# Mutating a nanobody against the minor tail protein

Target, the minor tail protein: MIVYGDPRVWAKRMLKDDGWLSGIPCTGTVPEDFSGDLVWLALDGGPQLHVREQVFLRVNVFSDTPDRAMSLARRVEAVLADGVDGDPVVFCRRSTGPDLLVDGARFDVYSLFELICRPVESE

Starting nanobody, numbered sequentially along its chain: QLQLVESGGGLVQAGGSLRLSCTASGSTDRMGWFRQGPGKEREFVAYIIVSDGSTYYADSVKGRFTISRDNAKNTLYLQMNSLKSEDTAVYYCAATASDNLSKTVWGKGTRVTVSS

All structures and effects here were computed by comparing modelled interfaces, and none was measured.

## 1. R30L

Carrying R30L, the binder formed a far stronger predicted interaction with the target than the starting design did.

The starting nanobody could not be placed reliably on the target. The mutant could, with L30 resting against target W20, in a loop, and R75, in a helix. Leucine suits an indole ring and the aliphatic stem of an arginine, whereas the original positive charge may have been repelled by target R75. This mutant became the template, the design on which further mutations were made.

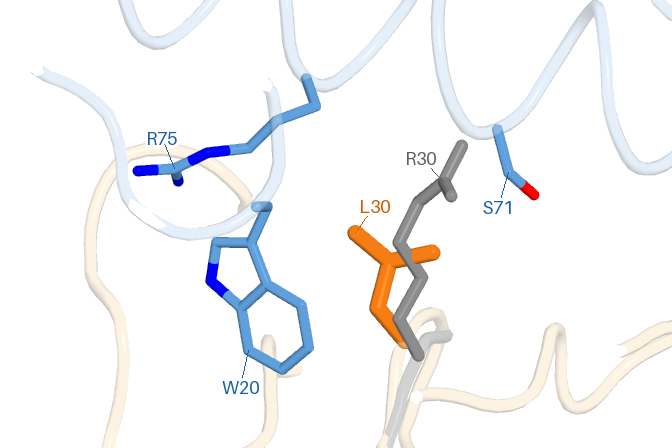
R30L near target W20, S71 and R75, with the old binder laid onto the new pose, the old side chain gray, the new one orange and target residues blue. Here and below, any dashes link polar atoms that lie close in one sampled model; the description keeps to bonds found in a majority of the models.

## 2. D29Y

Versus the template, D29Y was predicted to bind far worse.

Binder D29 had formed a hydrogen bond with S71 on a target helix. With tyrosine there, no dependable binding arrangement emerged. The ring was probably too bulky to stand in for a short carboxylate. The template kept D29.

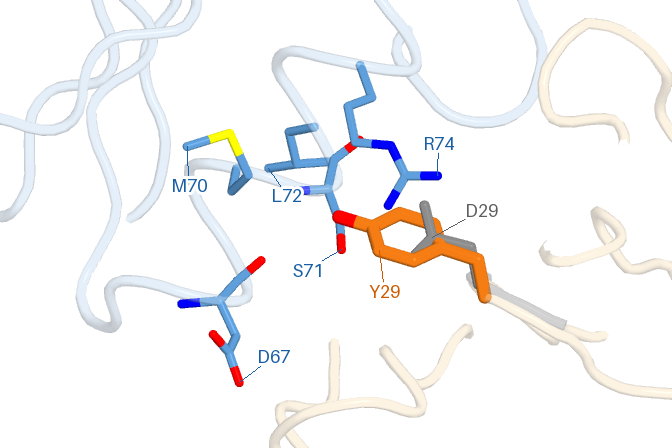
D29Y laid onto the earlier design's pose, near target D67, S71 and R74.

## 3. S98D

For S98D, the computed call was better binding.

Binder S98 had made no consistent contact, and D98 only grazed target R74. Elsewhere, binder D29 settled against target S71 and binder S102 gained a backbone hydrogen bond to target R75. Binder L101 lost both its own backbone bond to that arginine and its packing against target R74. A negative charge plausibly suits this arginine-rich helix, although the gain could also reflect the rearrangement. S98D joined R30L in the template.

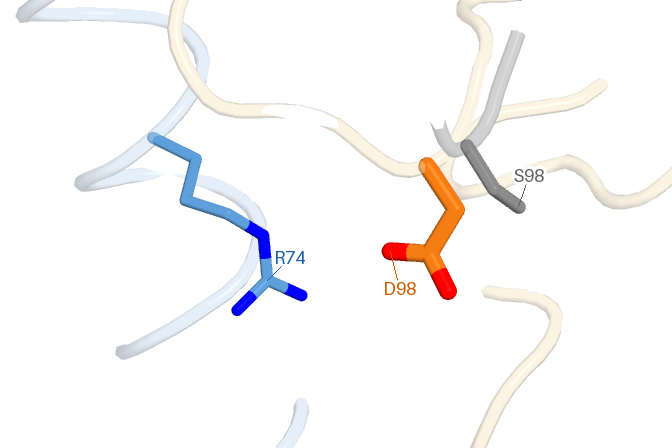
S98D beside target R74.

## 4. D29Y with D98 present

Under D29Y, now made on the updated template, the modelled interface became far weaker.

Here binder D29 had lain against target S71, hydrogen-bonded to it and formed a salt bridge with target R74. Tyrosine again left the binder without a credible placement, suggesting that the added acid at position 98 could not cover for the one at 29. The mutation was dropped.

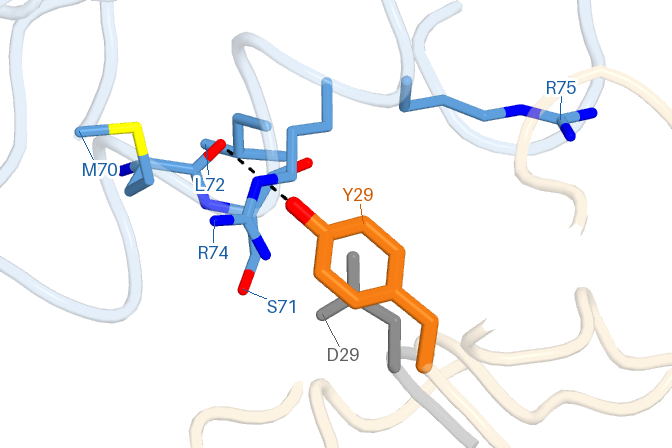
D29Y with target S71, R74 and R75.

## 5. D29T

After D29T, the binder was predicted to hold the target far more loosely than the template did.

T29 merely brushed target S71, and the hydrogen bond and salt bridge of aspartate were gone. Binder L101 recovered its contacts with target R74 and R75, but binder S51 parted from target D67 and binder S102 lost its backbone bond. Threonine is small and polar, so excess bulk cannot explain every loss at position 29, and the carboxylate itself seemed to matter. The template was unchanged.

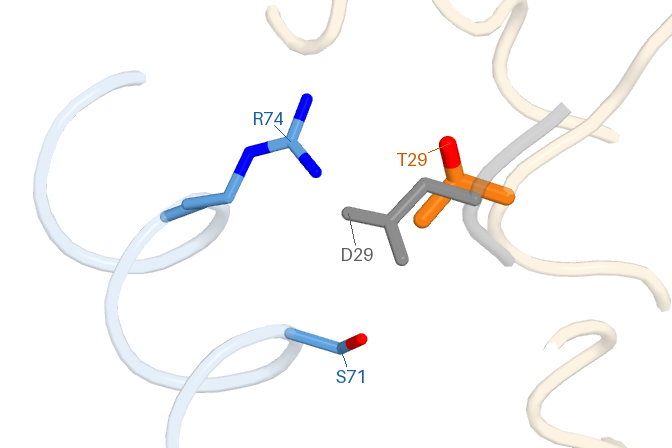
D29T with target S71 and R74.

## 6. L101Y

Carrying L101Y, the binder formed a predicted interaction that roughly matched the template's.

Binder L101 had made only glancing contact with target A78. Y101 lay against target R74 and made a backbone hydrogen bond to target R75, while binder D29 lost its packing against target S71. Aromatic rings often pair well with arginine, but here the gains and the loss may have cancelled. The template retained leucine.

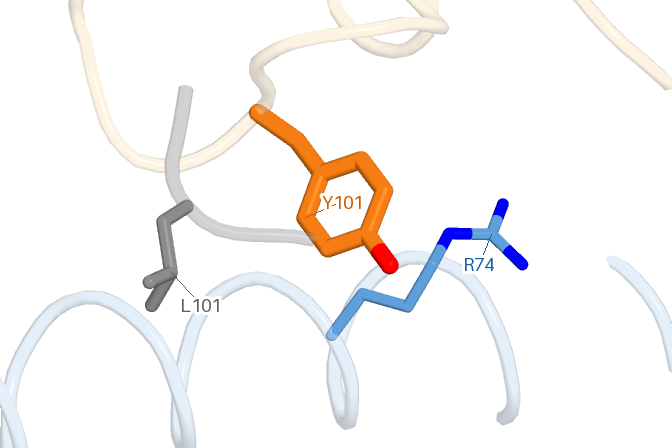
L101Y beside target R74, with the old binder laid onto the new pose.

## 7. D29K

Versus the template, D29K bound far worse in the prediction.

Lysine put a positive charge where aspartate had paired with target R74 and hydrogen-bonded to target S71, and the complex could no longer be modelled with confidence. Repulsion probably added to the cost of removing the carboxylate, a loss shared with the tyrosine and threonine mutants. D29 stayed.

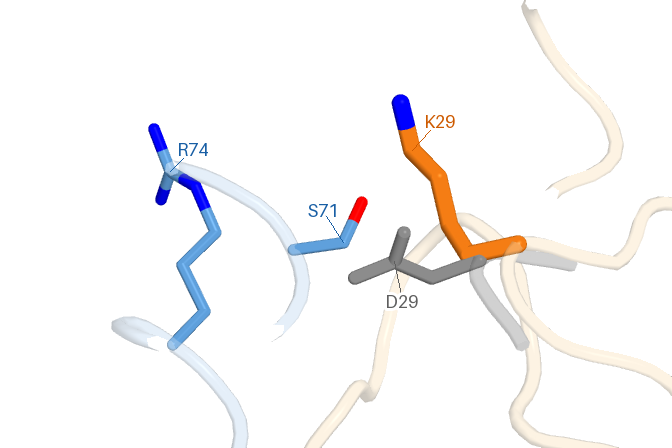
D29K with target S71 and R74.

## 8. D52L

For D52L, the computed call was far worse binding.

Binder D52 had hydrogen-bonded to target T65 and sat against target D67. Removing one of two neighbouring acids can relieve repulsion, but leucine's side chain cannot form the hydrogen bond, and the mutant found no reliable position on the target. This spot appeared to need a polar partner. The template kept D52.

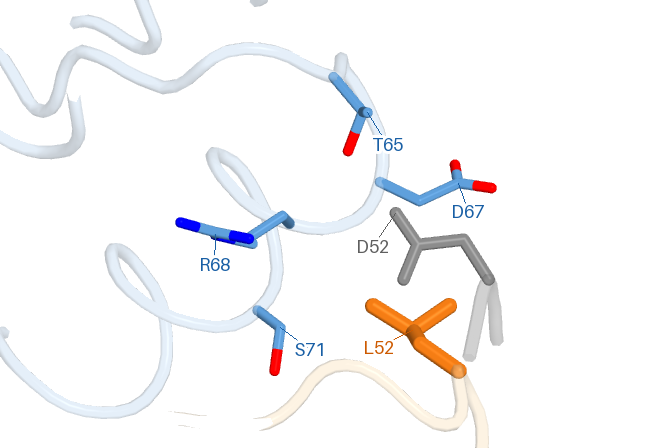
D52L with target T65, D67, R68 and S71.

## 9. Y47F and I49V

After Y47F and I49V, the binder was predicted to hold the target more tightly than the template did.

F47 preserved the ring contact with target W20 but gave up tyrosine's hydrogen bond to target R68. V49 still leaned on target R68 but, unlike isoleucine, did not reach target S71. These losses do not explain the improvement, though slightly smaller side chains may have let the surfaces fit more comfortably. Neither mutation was tested alone, and both entered the template.

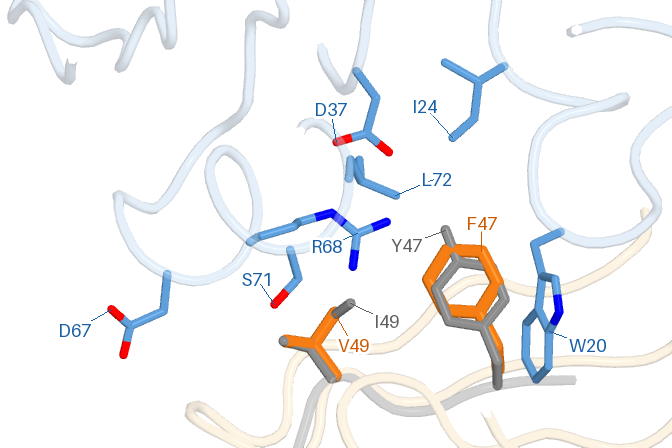
Y47F and I49V with target W20, R68, S71 and L72.

## 10. F47V and S102G

Under F47V and S102G, the modelled interface became far weaker.

Binder F47 had rested against target W20, while binder S102 had skimmed target R75 and A78. The double mutant had no trustworthy binding arrangement. Valine removed an aromatic partner for the tryptophan, and glycine may have made its loop more flexible, so either could have been responsible. Neither was kept.

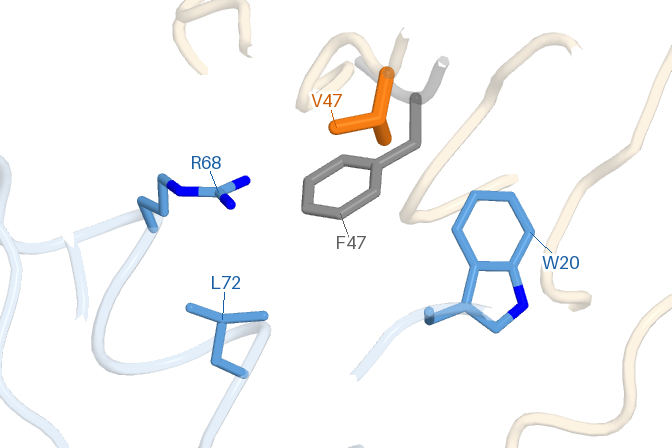
F47V with target W20, R68 and L72.

## 11. T104Q

Carrying T104Q, the binder formed a predicted interaction about as strong as the template's.

Binder T104 had both hydrogen-bonded to target W20 and nestled against it, whereas Q104 kept only the bond. Meanwhile binder F47 gained contact with target R68, and binder D99 made a backbone hydrogen bond to target R74. Either polar side chain seemed able to serve the tryptophan, and the template stayed with threonine.

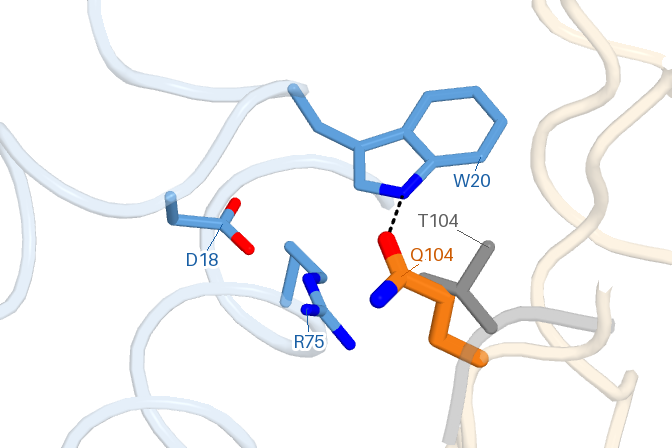
T104Q with target D18, W20 and R75.

## 12. G32I

Versus the template, G32I was predicted to bind far worse.

Binder G32 had lain just within reach of target W20. With isoleucine there, the binder's placement became uncertain. Glycine probably left room for the indole ring that a branched side chain would fill, an example of how a residue with little contact can still matter. G32 was retained.

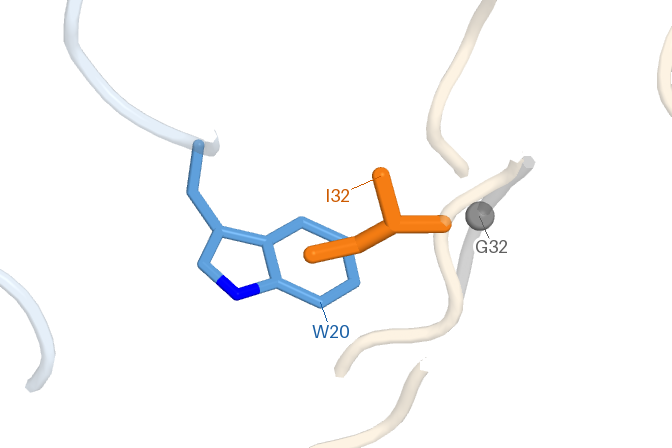
G32I laid onto the earlier design's pose, beside target W20.

## 13. K103H

For K103H, the computed call was no real difference.

Binder K103 had made marginal contact with target R75, and H103 had no persistent partner. Binder F47 picked up contact with target R68. Position 103 appeared peripheral, since removing its positive charge near an arginine brought no clear benefit. The template remained as it was.

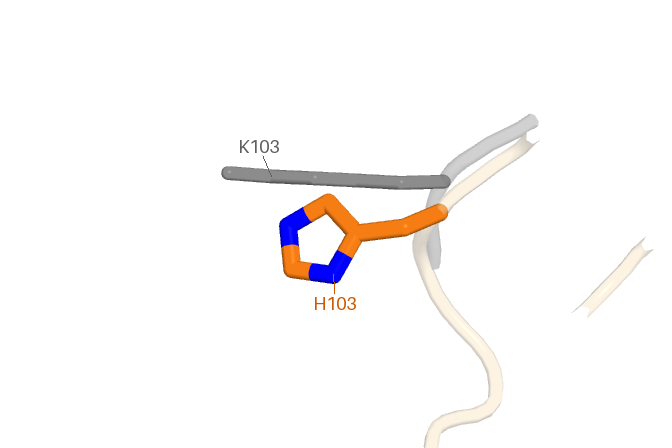
K103H, with no target residue close enough to be drawn.

## 14. L30T and F47H

Under L30T and F47H, the predicted interface became far weaker.

Both new residues still met target W20. T30 traded leucine's packing against target R75 for a hydrogen bond to target S71, and H47 added packing and a hydrogen bond with target R68. Binder S102 reached target A78, but binder D29 and S51 lost their packing against target S71 and D67, respectively, and binder S54 lost its bond to target R68.

The new hydrogen bonds apparently could not offset those losses and a less hydrophobic surround for target W20. The two mutations' effects could not be separated, and both were discarded.

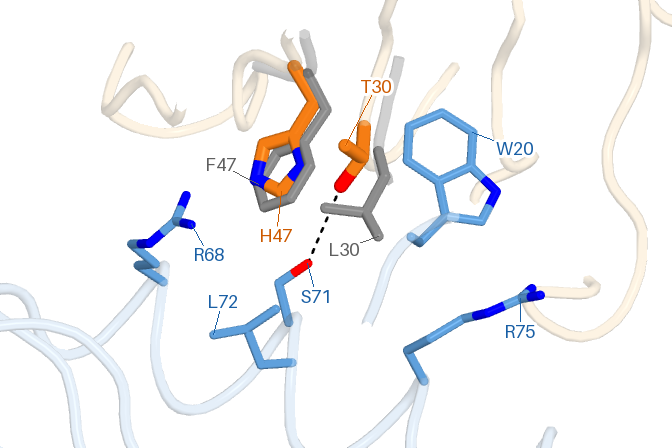
F47H and L30T with target W20, R68, S71 and R75.

## 15. F47Y and T96K

After F47Y and T96K, the binder was expected to hold the target far more loosely than the template did.

Both positions kept their contact with target W20. Y47 also hydrogen-bonded to that residue's backbone and engaged target R75 through packing and a hydrogen bond. K96 formed a salt bridge with target D18, and binder F44 and S102 reached target S22 and D82, respectively. However, binder D29 lost its hydrogen bond and packing with target S71, and binder V49 came away from target R68.

The new partnerships may have drawn the binder out of its seat on the helix. Tyrosine had been tolerated at position 47 in earlier templates, which casts suspicion on T96K without isolating it. Neither mutation was carried forward.

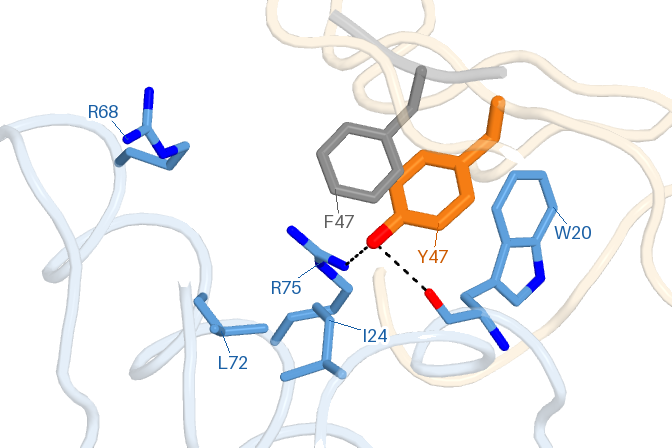
F47Y with target W20, R68 and R75.

## 16. S54P

Carrying S54P, the binder formed a far weaker predicted interaction than the template did.

Binder S54 had hydrogen-bonded to target R68, and the mutant yielded no convincing complex. Proline lacks the hydroxyl and restricts the backbone, so it may also have distorted the loop bearing binder D52. The template kept serine.

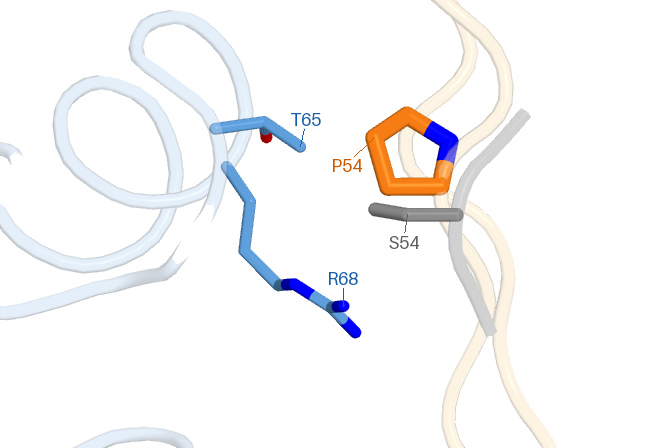
S54P with target T65 and R68.

## The final design

The best design carried R30L, Y47F, I49V and S98D: QLQLVESGGGLVQAGGSLRLSCTASGSTDLMGWFRQGPGKEREFVAFIVVSDGSTYYADSVKGRFTISRDNAKNTLYLQMNSLKSEDTAVYYCAATADDNLSKTVWGKGTRVTVSS

It was predicted to bind far better than the starting nanobody, with moderate confidence in the modelled interface.

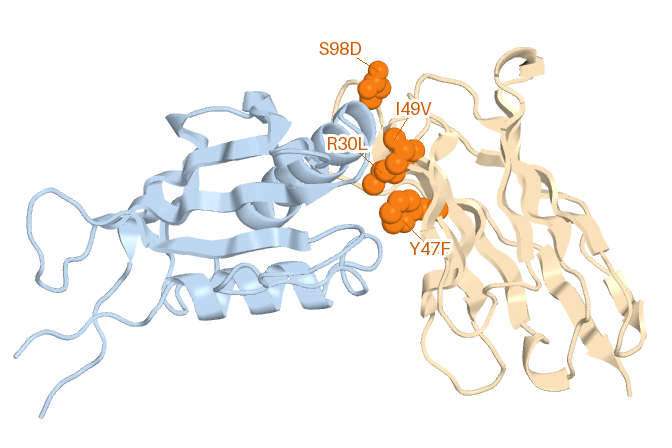
The whole final complex, with the target pale blue, the binder pale orange and side chains that differ from the start as orange spheres.

## What this target wants from a binder

The predictions favored a largely hydrophobic cradle for target W20, formed by binder L30, F34, F47, A94, T96 and T104. Leucine in place of arginine at position 30 gave the clearest gain. The cradle also went with phenylalanine at 47, a space-saving glycine at 32 and a hydrogen-bonding threonine or glutamine at 104.

Along the target helix, the predictions favored aspartate at binder position 29, facing target S71 and R74, and another at 98 near the same arginine. Short polar side chains suited binder positions 52 and 54, where aspartate bonded to target T65 and serine to target R68. Binder V49, introduced together with F47, supplied a compact hydrophobic contact with target R68.

The predictions argued against positive charge at binder positions 29 and 30, bulk at 32, and removal of the polar groups at 29, 52 or 54. They also disfavored paired mutations that made the cradle more polar at the expense of existing helix contacts, even when those mutations added hydrogen bonds or a salt bridge.